Q: How does a nanobody grip a site that mixes charged side chains, greasy helix faces and exposed backbone? The target is the CXXX repeat peptide modification system protein of Ruminiclostridium herbifermentans, possibly just one domain of it.

Target: MKEFIGKVTEEEKNEMLNLHKKKMGLEELPSRLDSIGLSDITKNIVLEKIILESQKVKADVQAWWNRMFEKYNWKKEEGKACHINFETREIFFD

Starting nanobody: QVQLQESGGGLVQAGGSLRLSCAASGNIFILNDMGWYRQAPGKEREFVAGITYDGSTNYADSVKGRFTISRDNAKNTVYLQMNSLKPEDTAVYYCAVISGYLSGNVYFVDYWGQGTQVTVSS

Predicted structure:
């Protein structure tokens, strides 16, 4: 059962959408390294950079959620997943 | 597009064991924290276990000591070993890609699996 909890502004939605797109791009890169014939040493160096950038994106995603919950004072519910619908800007527990 | 496919559910007697698997499509696995949630009939979905991309684990109090989450990055697969099962563990179990955390145990989820039924009879 999905529980609607609130709605964010267009600017707030765009911030998270941009982070989501960046995360998706980083998720695709490891398989592309396998297809382009790099040495094992070079692959490891590039993979370390991908992991570091992914951690930066995860920190920004975490900060975005922290700011939204603080700004809108939404009730926290243990054990539930929280989602955004990028088309409607709606936030809900699932 | 990322897809998550759970397997390993079924019917088991109380005190028995099951191992759930979740295979991730695409190459999201080595970059992401993963988790298991469950939903019993008439109940809300609840957190069961999580594992960070680098291997640190966290468990709901109700399953600590009985359930073990693990990951195999080479196979893009996360596992939930479920021992000493109780009728109260009966639920649909969902794999999740976790995008973030909030104070306490609320987790933010990017992607859900389709679910696998676990039924524990007395």
């Amino acid at each position: 059962m999905k529980e609607f909890i609130g709605k964010v502004t267009e600017e707030e939605k765009n911030e998270m959408l941009n982070l989501h797109k960046k995360k998706m791009g980083l998720e695709e890169l490891p398989s592309r390294l396998d297809s382009i014939g790099l040495s094992d040493i070079t692959k490891n160096i590039v993979l370390e950079k991908i992991i570091l950038e992914s951690q930066k994106v995860k920190a920004d995603v975490q900060a975005w959620w922290n700011r939204m919950f603080e700004k809108y004072n939404w009730k926290k519910e243990e054990g539930k997943a929280c989602h955004i619908n990028f088309e409607t800007r709606e936030i809900f527990f699932d | 597009q990322v897809q998550l496919q759970e397997s390993g559910g079924g019917l088991v007697q109380a005190g028995g064991s099951l191992r759930l698997s979740c295979a991730a499509s695409g190459n999201i696995f080595i970059l992401n924290d993963m988790g298991w949630y469950r939903q019993a009939p008439g109940k809300e979905r609840e957190f069961v276990a999580g594992i960070t991309y680098d291997g640190s684990t966290n468990y709901a109090d109700s399953v600590k000591g009985r359930f073990t989450i693990s990951r195999d990055n080479a196979k893009n697969t996360v596992y939930l070993q479920m021992n000493s099962l109780k009728p109260e563990d009966t639920a649909v179990y969902y794999c999740a890609v976790i995008s973030g955390y909030l104070s306490g145990n609320v987790y933010f989820v990017d992607y859900w699996g389709q679910g696998t039924q676990v039924t524990v009879s007395s």

A: It has to pair charges, cover nonpolar surface and satisfy hydrogen bonds all at once. Every structure and binding outcome here is a computed prediction, not a measurement. Numbering is sequential along each chain, with no antibody scheme.

Q: The starting design is the current lead. What does G100E do in its CDR3, where Gly100 grazes the target's Gln62?

A: It is predicted to impair binding severely, and no reliable complex emerges. A charged side chain may not fit here, or the loop may need glycine's flexibility.

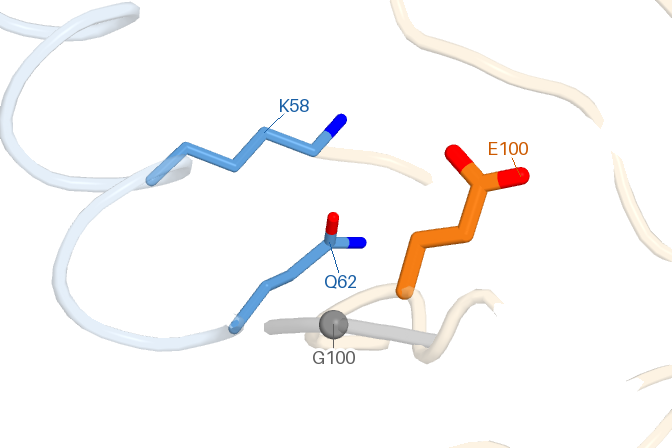
G100E near target Lys58 and Gln62, with the old side chain gray, the new one orange and target residues blue. Dashes in these pictures mark polar contacts in a single prediction; only those that persist from model to model count as bonds in the text.

Q: And S99G? The binder's Ser99 only brushes target Val61.

A: Predicted affinity is essentially unchanged, so the edit is not kept. Glycine brushes Val61 too, suggesting that the serine hydroxyl contributes little.

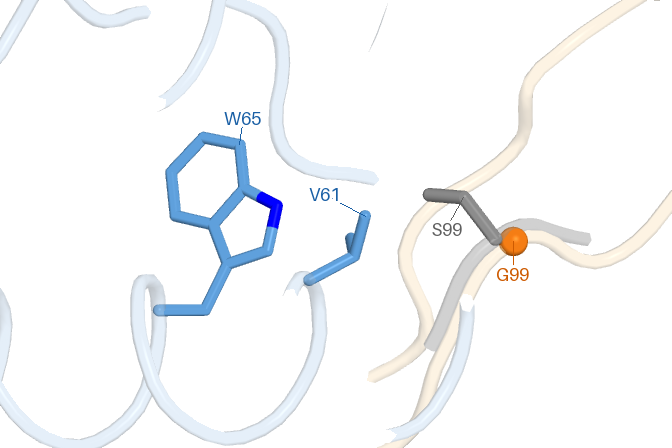
S99G beside target Val61 and Trp65.

Q: What about S103G+G104L? In CDR3, Ser103 skims the target's Lys76, and Gly104 has no consistent partner.

A: Predicted affinity rises sharply, and this becomes the current lead. Gly103 still skims Lys76, while Leu104 rests against the target loop at Lys76 and Glu78 and makes a backbone hydrogen bond with its Gly79. The binder's Val109 also gains a backbone bond with target Cys82. Leucine may cover the nonpolar stems of the charged residues while glycine eases the turn, but neither edit is tested alone.

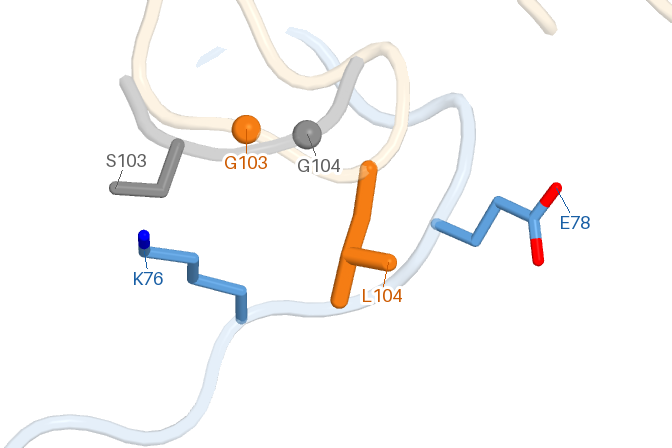
S103G+G104L with target Lys76 and Glu78.

Q: How does Y111R fare? Tyr111, late in CDR3, lightly touches the target's helical His20, Met24 and Glu27.

A: It is predicted to improve binding and joins the current lead. Arg111 lies against Met24 and forms a salt bridge with Glu27. That pairing apparently outweighs the nearby positive charge of target Lys23.

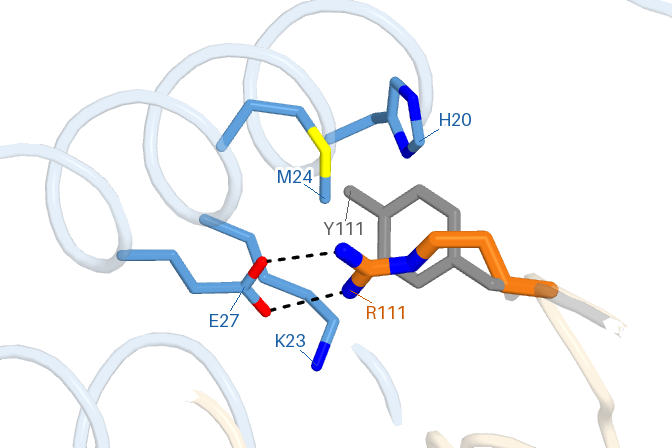
Y111R among target His20, Lys23, Met24 and Glu27.

Q: Take F108H+V109P. The binder's Phe108 nestles against target Trp65, Phe69 and Cys82. Its Val109 contacts Ala81 and His83, with backbone bonds to Cys82 and His83.

A: Predicted affinity falls steeply, with no dependable pose. Histidine brings polarity to a greasy patch, and proline lacks the backbone NH used in strand pairing. Either could be responsible.

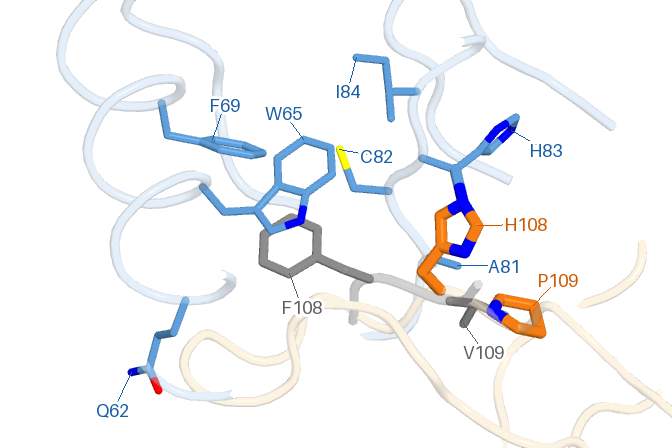
F108H+V109P near target Trp65, Phe69, Ala81, Cys82 and His83.

Q: What happens with N27F+V106F? Asn27 in CDR1 leans on target Pro30, and Val106 in CDR3 on Glu78.

A: The pair is predicted to impair binding greatly, leaving the binder's placement uncertain. A phenyl ring might crowd the target loop around Glu78, though the CDR1 edit could equally be at fault.

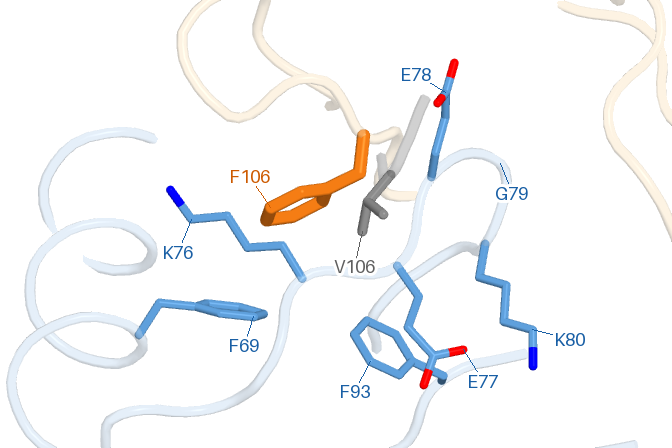
V106F by the target's Lys76 to Lys80 loop, Phe69 and Phe93.

Q: And D33F+Y101L? Asp33 in CDR1 forms a salt bridge with target Lys58, and the backbone of the binder's Tyr101 bonds to Gln62.

A: A large fall in affinity is predicted, without a trustworthy complex. Phenylalanine cannot pair with lysine's charge, a plausible cost, but the effect of replacing Tyr101 cannot be separated out.

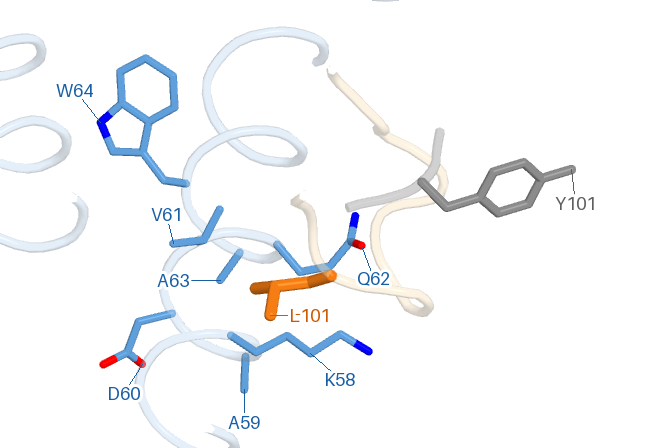
Y101L laid onto the earlier design's pose, near target Lys58, Val61 and Gln62.

Q: What of G100L+F108L? The binder's Gly100 sits just within reach of target Gln62, and Phe108 meets Trp65, Phe69 and Cys82.

A: Predicted affinity drops heavily, and the pose is unresolved. Both replacements of Gly100 accompany this result, hinting that it tolerates little bulk, although losing the Phe108 ring may contribute.

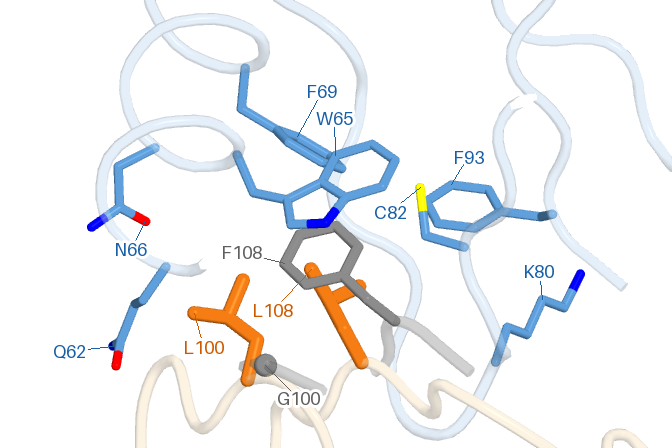
G100L+F108L near target Gln62, Trp65, Phe69 and Cys82.

Q: Suppose the edits are S99W+F108L. The binder's Ser99 has glancing contact with target Lys23, Lys58, Val61 and Trp65, while Phe108 occupies the same aromatic patch.

A: This design is predicted to impair binding markedly. Trp99 presses against target Lys23, Val57, Lys58 and Val61, but Leu108 retains only Trp65. The binder's Asn32 also loses its bond to Glu27, and Phe47 its bond to Gly79. Tryptophan may shift the interface, leucine may underfill the patch, or both.

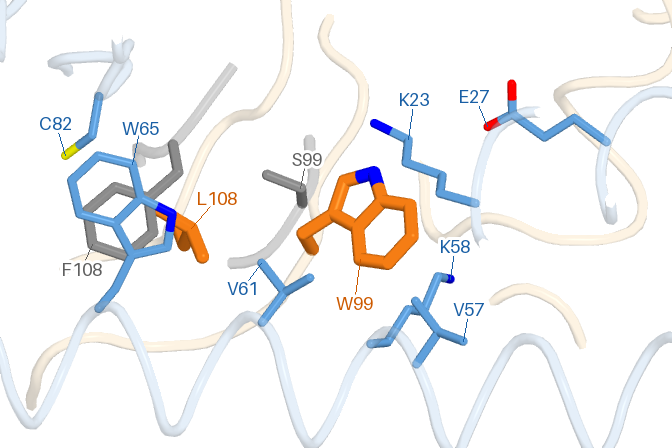
S99W+F108L with target Lys23, Val57, Lys58, Val61, Trp65 and Cys82.

Q: What does V106T do? The binder's Val106 rests on target Glu78.

A: Predicted affinity rises, and the edit enters the current lead. Thr106 hydrogen-bonds to the target backbone at Glu77, Gly79 and Lys80, and contacts Lys80 and Phe93. The framework's Tyr37 gains a bond to the Lys80 backbone too. Threonine keeps valine's shape while adding a hydroxyl, which probably suits the loop's exposed peptide groups.

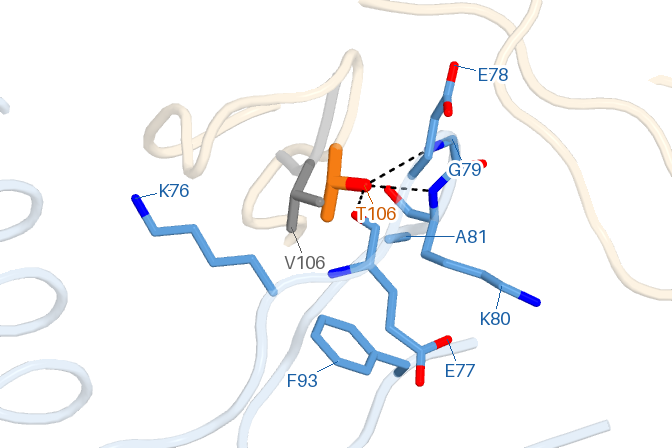
V106T with target Glu77, Gly79, Lys80 and Phe93.

Q: How about N32T+D33G in CDR1? Asn32 hydrogen-bonds to target Lys23 and Glu27, and Asp33 pairs with Lys58.

A: Together they are predicted to impair binding severely, and no convincing pose remains. Threonine may be too short to bridge both partners, and glycine offers no charge. Each design lacking Asp33 fares badly, but each carries another edit.

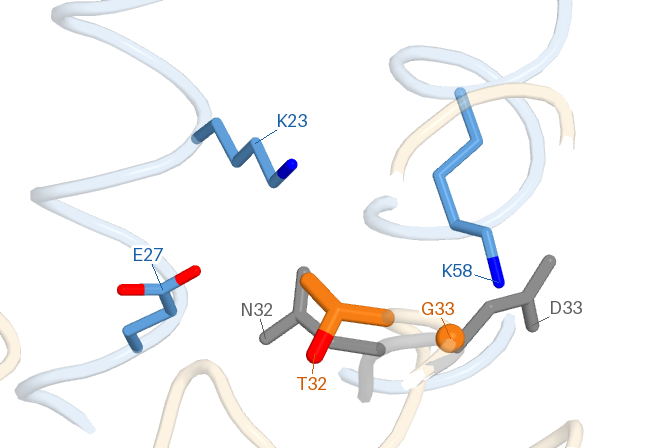
N32T+D33G laid onto the earlier design's pose, with target Lys23, Glu27 and Lys58.

Q: And L102F+Y107R? The binder's Leu102 tucks against target Phe69, Lys76 and Phe93, while Tyr107 pairs backbone to backbone with Lys80 and Cys82.

A: There is a steep fall in predicted affinity. Phe102 misses Phe93, Arg107 keeps only the Cys82 pairing, and the binder's Tyr37 lets go of Lys80. A bulkier ring or a positive charge near that lysine could unseat CDR3.

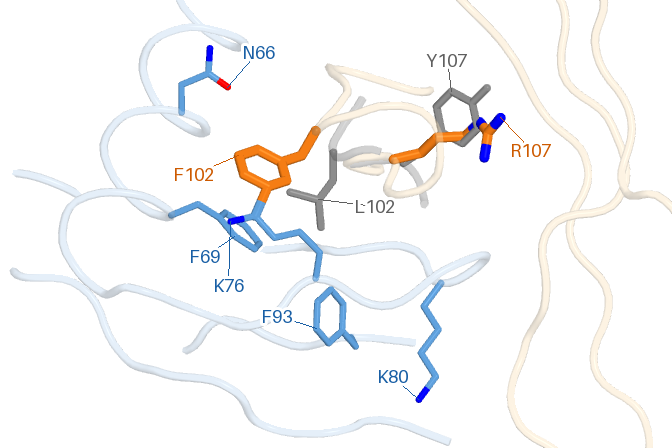
L102F+Y107R near target Phe69, Lys76, Lys80 and Phe93.

Q: What follows from N105Y? Asn105 in CDR3 hardly reaches target Gly79 and Lys80.

A: It is predicted to impair binding greatly. Tyr105 is just as peripheral, so its own contacts do not explain this. The binder's Tyr37 loses Lys80 and its Leu104 loses Glu77, so asparagine may help shape the turn.

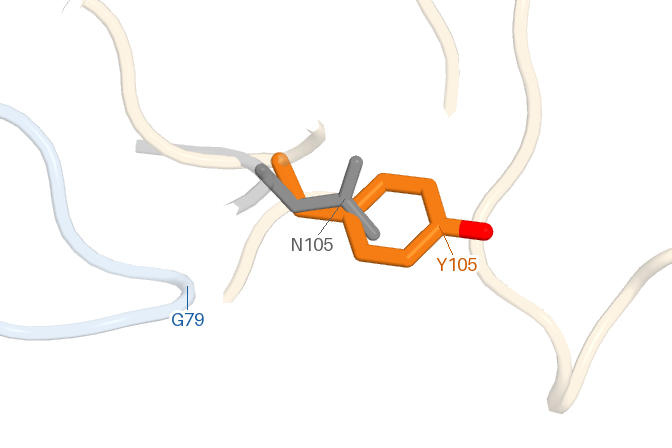
N105Y beside target Gly79.

Q: What about L104Y? The binder's Leu104 lies along target Glu77 and Glu78, with a backbone bond to Gly79.

A: Predicted affinity holds about level, and the current lead stays. Tyr104 gives up Glu77 but keeps Glu78 and the backbone bond, so there seems to be room for a ring.

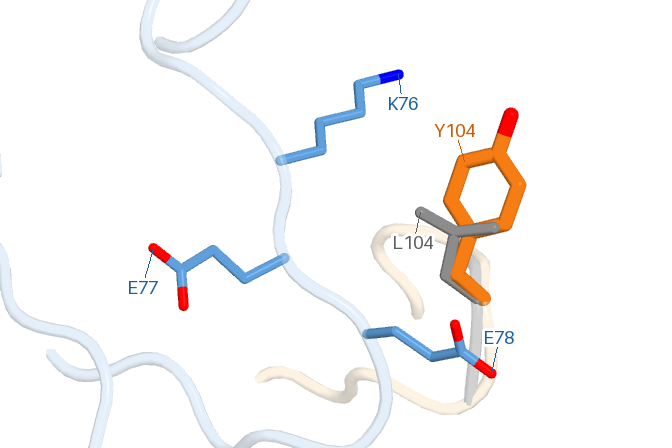
L104Y by target Lys76, Glu77 and Glu78.

Q: And Y107G? The binder's Tyr107 holds target Lys80 and Cys82 through its backbone.

A: Predicted affinity falls a long way. Gly107 makes no lasting contact, and the binder's Tyr37 and Leu102 lose Lys80 and Phe93 respectively. Glycine can form the same backbone bonds in principle, so tyrosine probably helps hold the segment in a pairing shape.

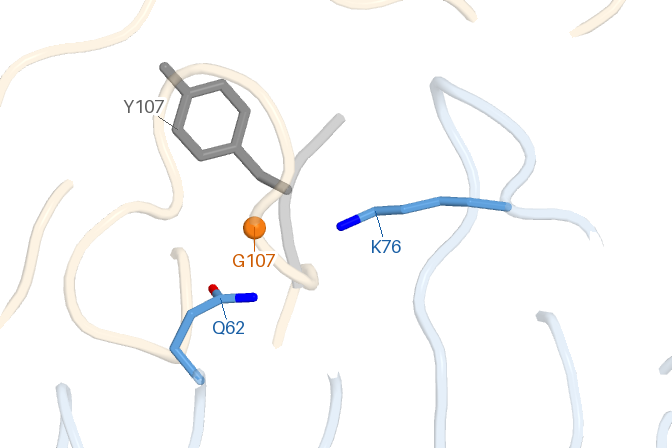
Y107G with the old binder laid onto the new pose, showing target Gln62 and Lys76.

Q: How does L104I compare? The binder's Leu104 again starts against target Glu77 and Glu78, bonded to Gly79.

A: It is predicted to impair binding. Ile104 keeps the same partners as tyrosine does, so contacts do not explain the difference. Branching next to the backbone may suit this turn poorly.

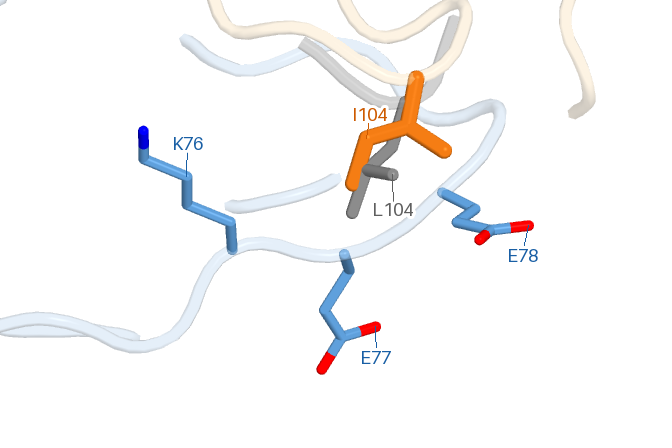
L104I by target Lys76, Glu77 and Glu78.

Q: Which design comes out best overall?

A: The one carrying S103G+G104L+Y111R+V106T, with a confidently modelled interface and much higher predicted affinity than the start.

Final nanobody: QVQLQESGGGLVQAGGSLRLSCAASGNIFILNDMGWYRQAPGKEREFVAGITYDGSTNYADSVKGRFTISRDNAKNTVYLQMNSLKPEDTAVYYCAVISGYLGLNTYFVDRWGQGTQVTVSS

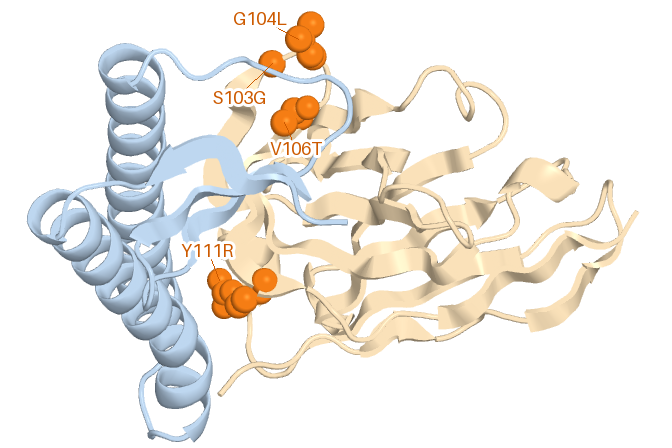
The whole final complex, with the target pale blue, the binder pale orange and side chains that differ from the start as orange spheres.

Q: What does this target want from a binder?

A: The predictions favor a CDR3 that follows the target's backbone from Glu77 to Cys82. On the binder, that means leucine or tyrosine at 104, modelled alongside Gly103, a small hydroxyl-bearing threonine at 106, and Tyr107 and Val109 for backbone pairing. Gly100 and Asn105 are best retained despite their sparse contacts.

On the target's helices, the predictions favor matched charges, most clearly binder Arg111 against Glu27. Binder Asp33 against Lys58, Asn32 between Lys23 and Glu27, and Leu102 and Phe108 on the aromatic patch around Phe69 also look worth keeping, though that evidence comes from paired edits. The binder's Leu31 covers target Ile50 and Ile51, and Asp110 pairs with Lys23, but neither is varied.

The predictions disfavor added bulk at binder position 100, isoleucine at 104, tyrosine at 105 and glycine at 107. Proline at 109 and large rings at 99, 102 or 106 are also suspect, though each appears only with another edit.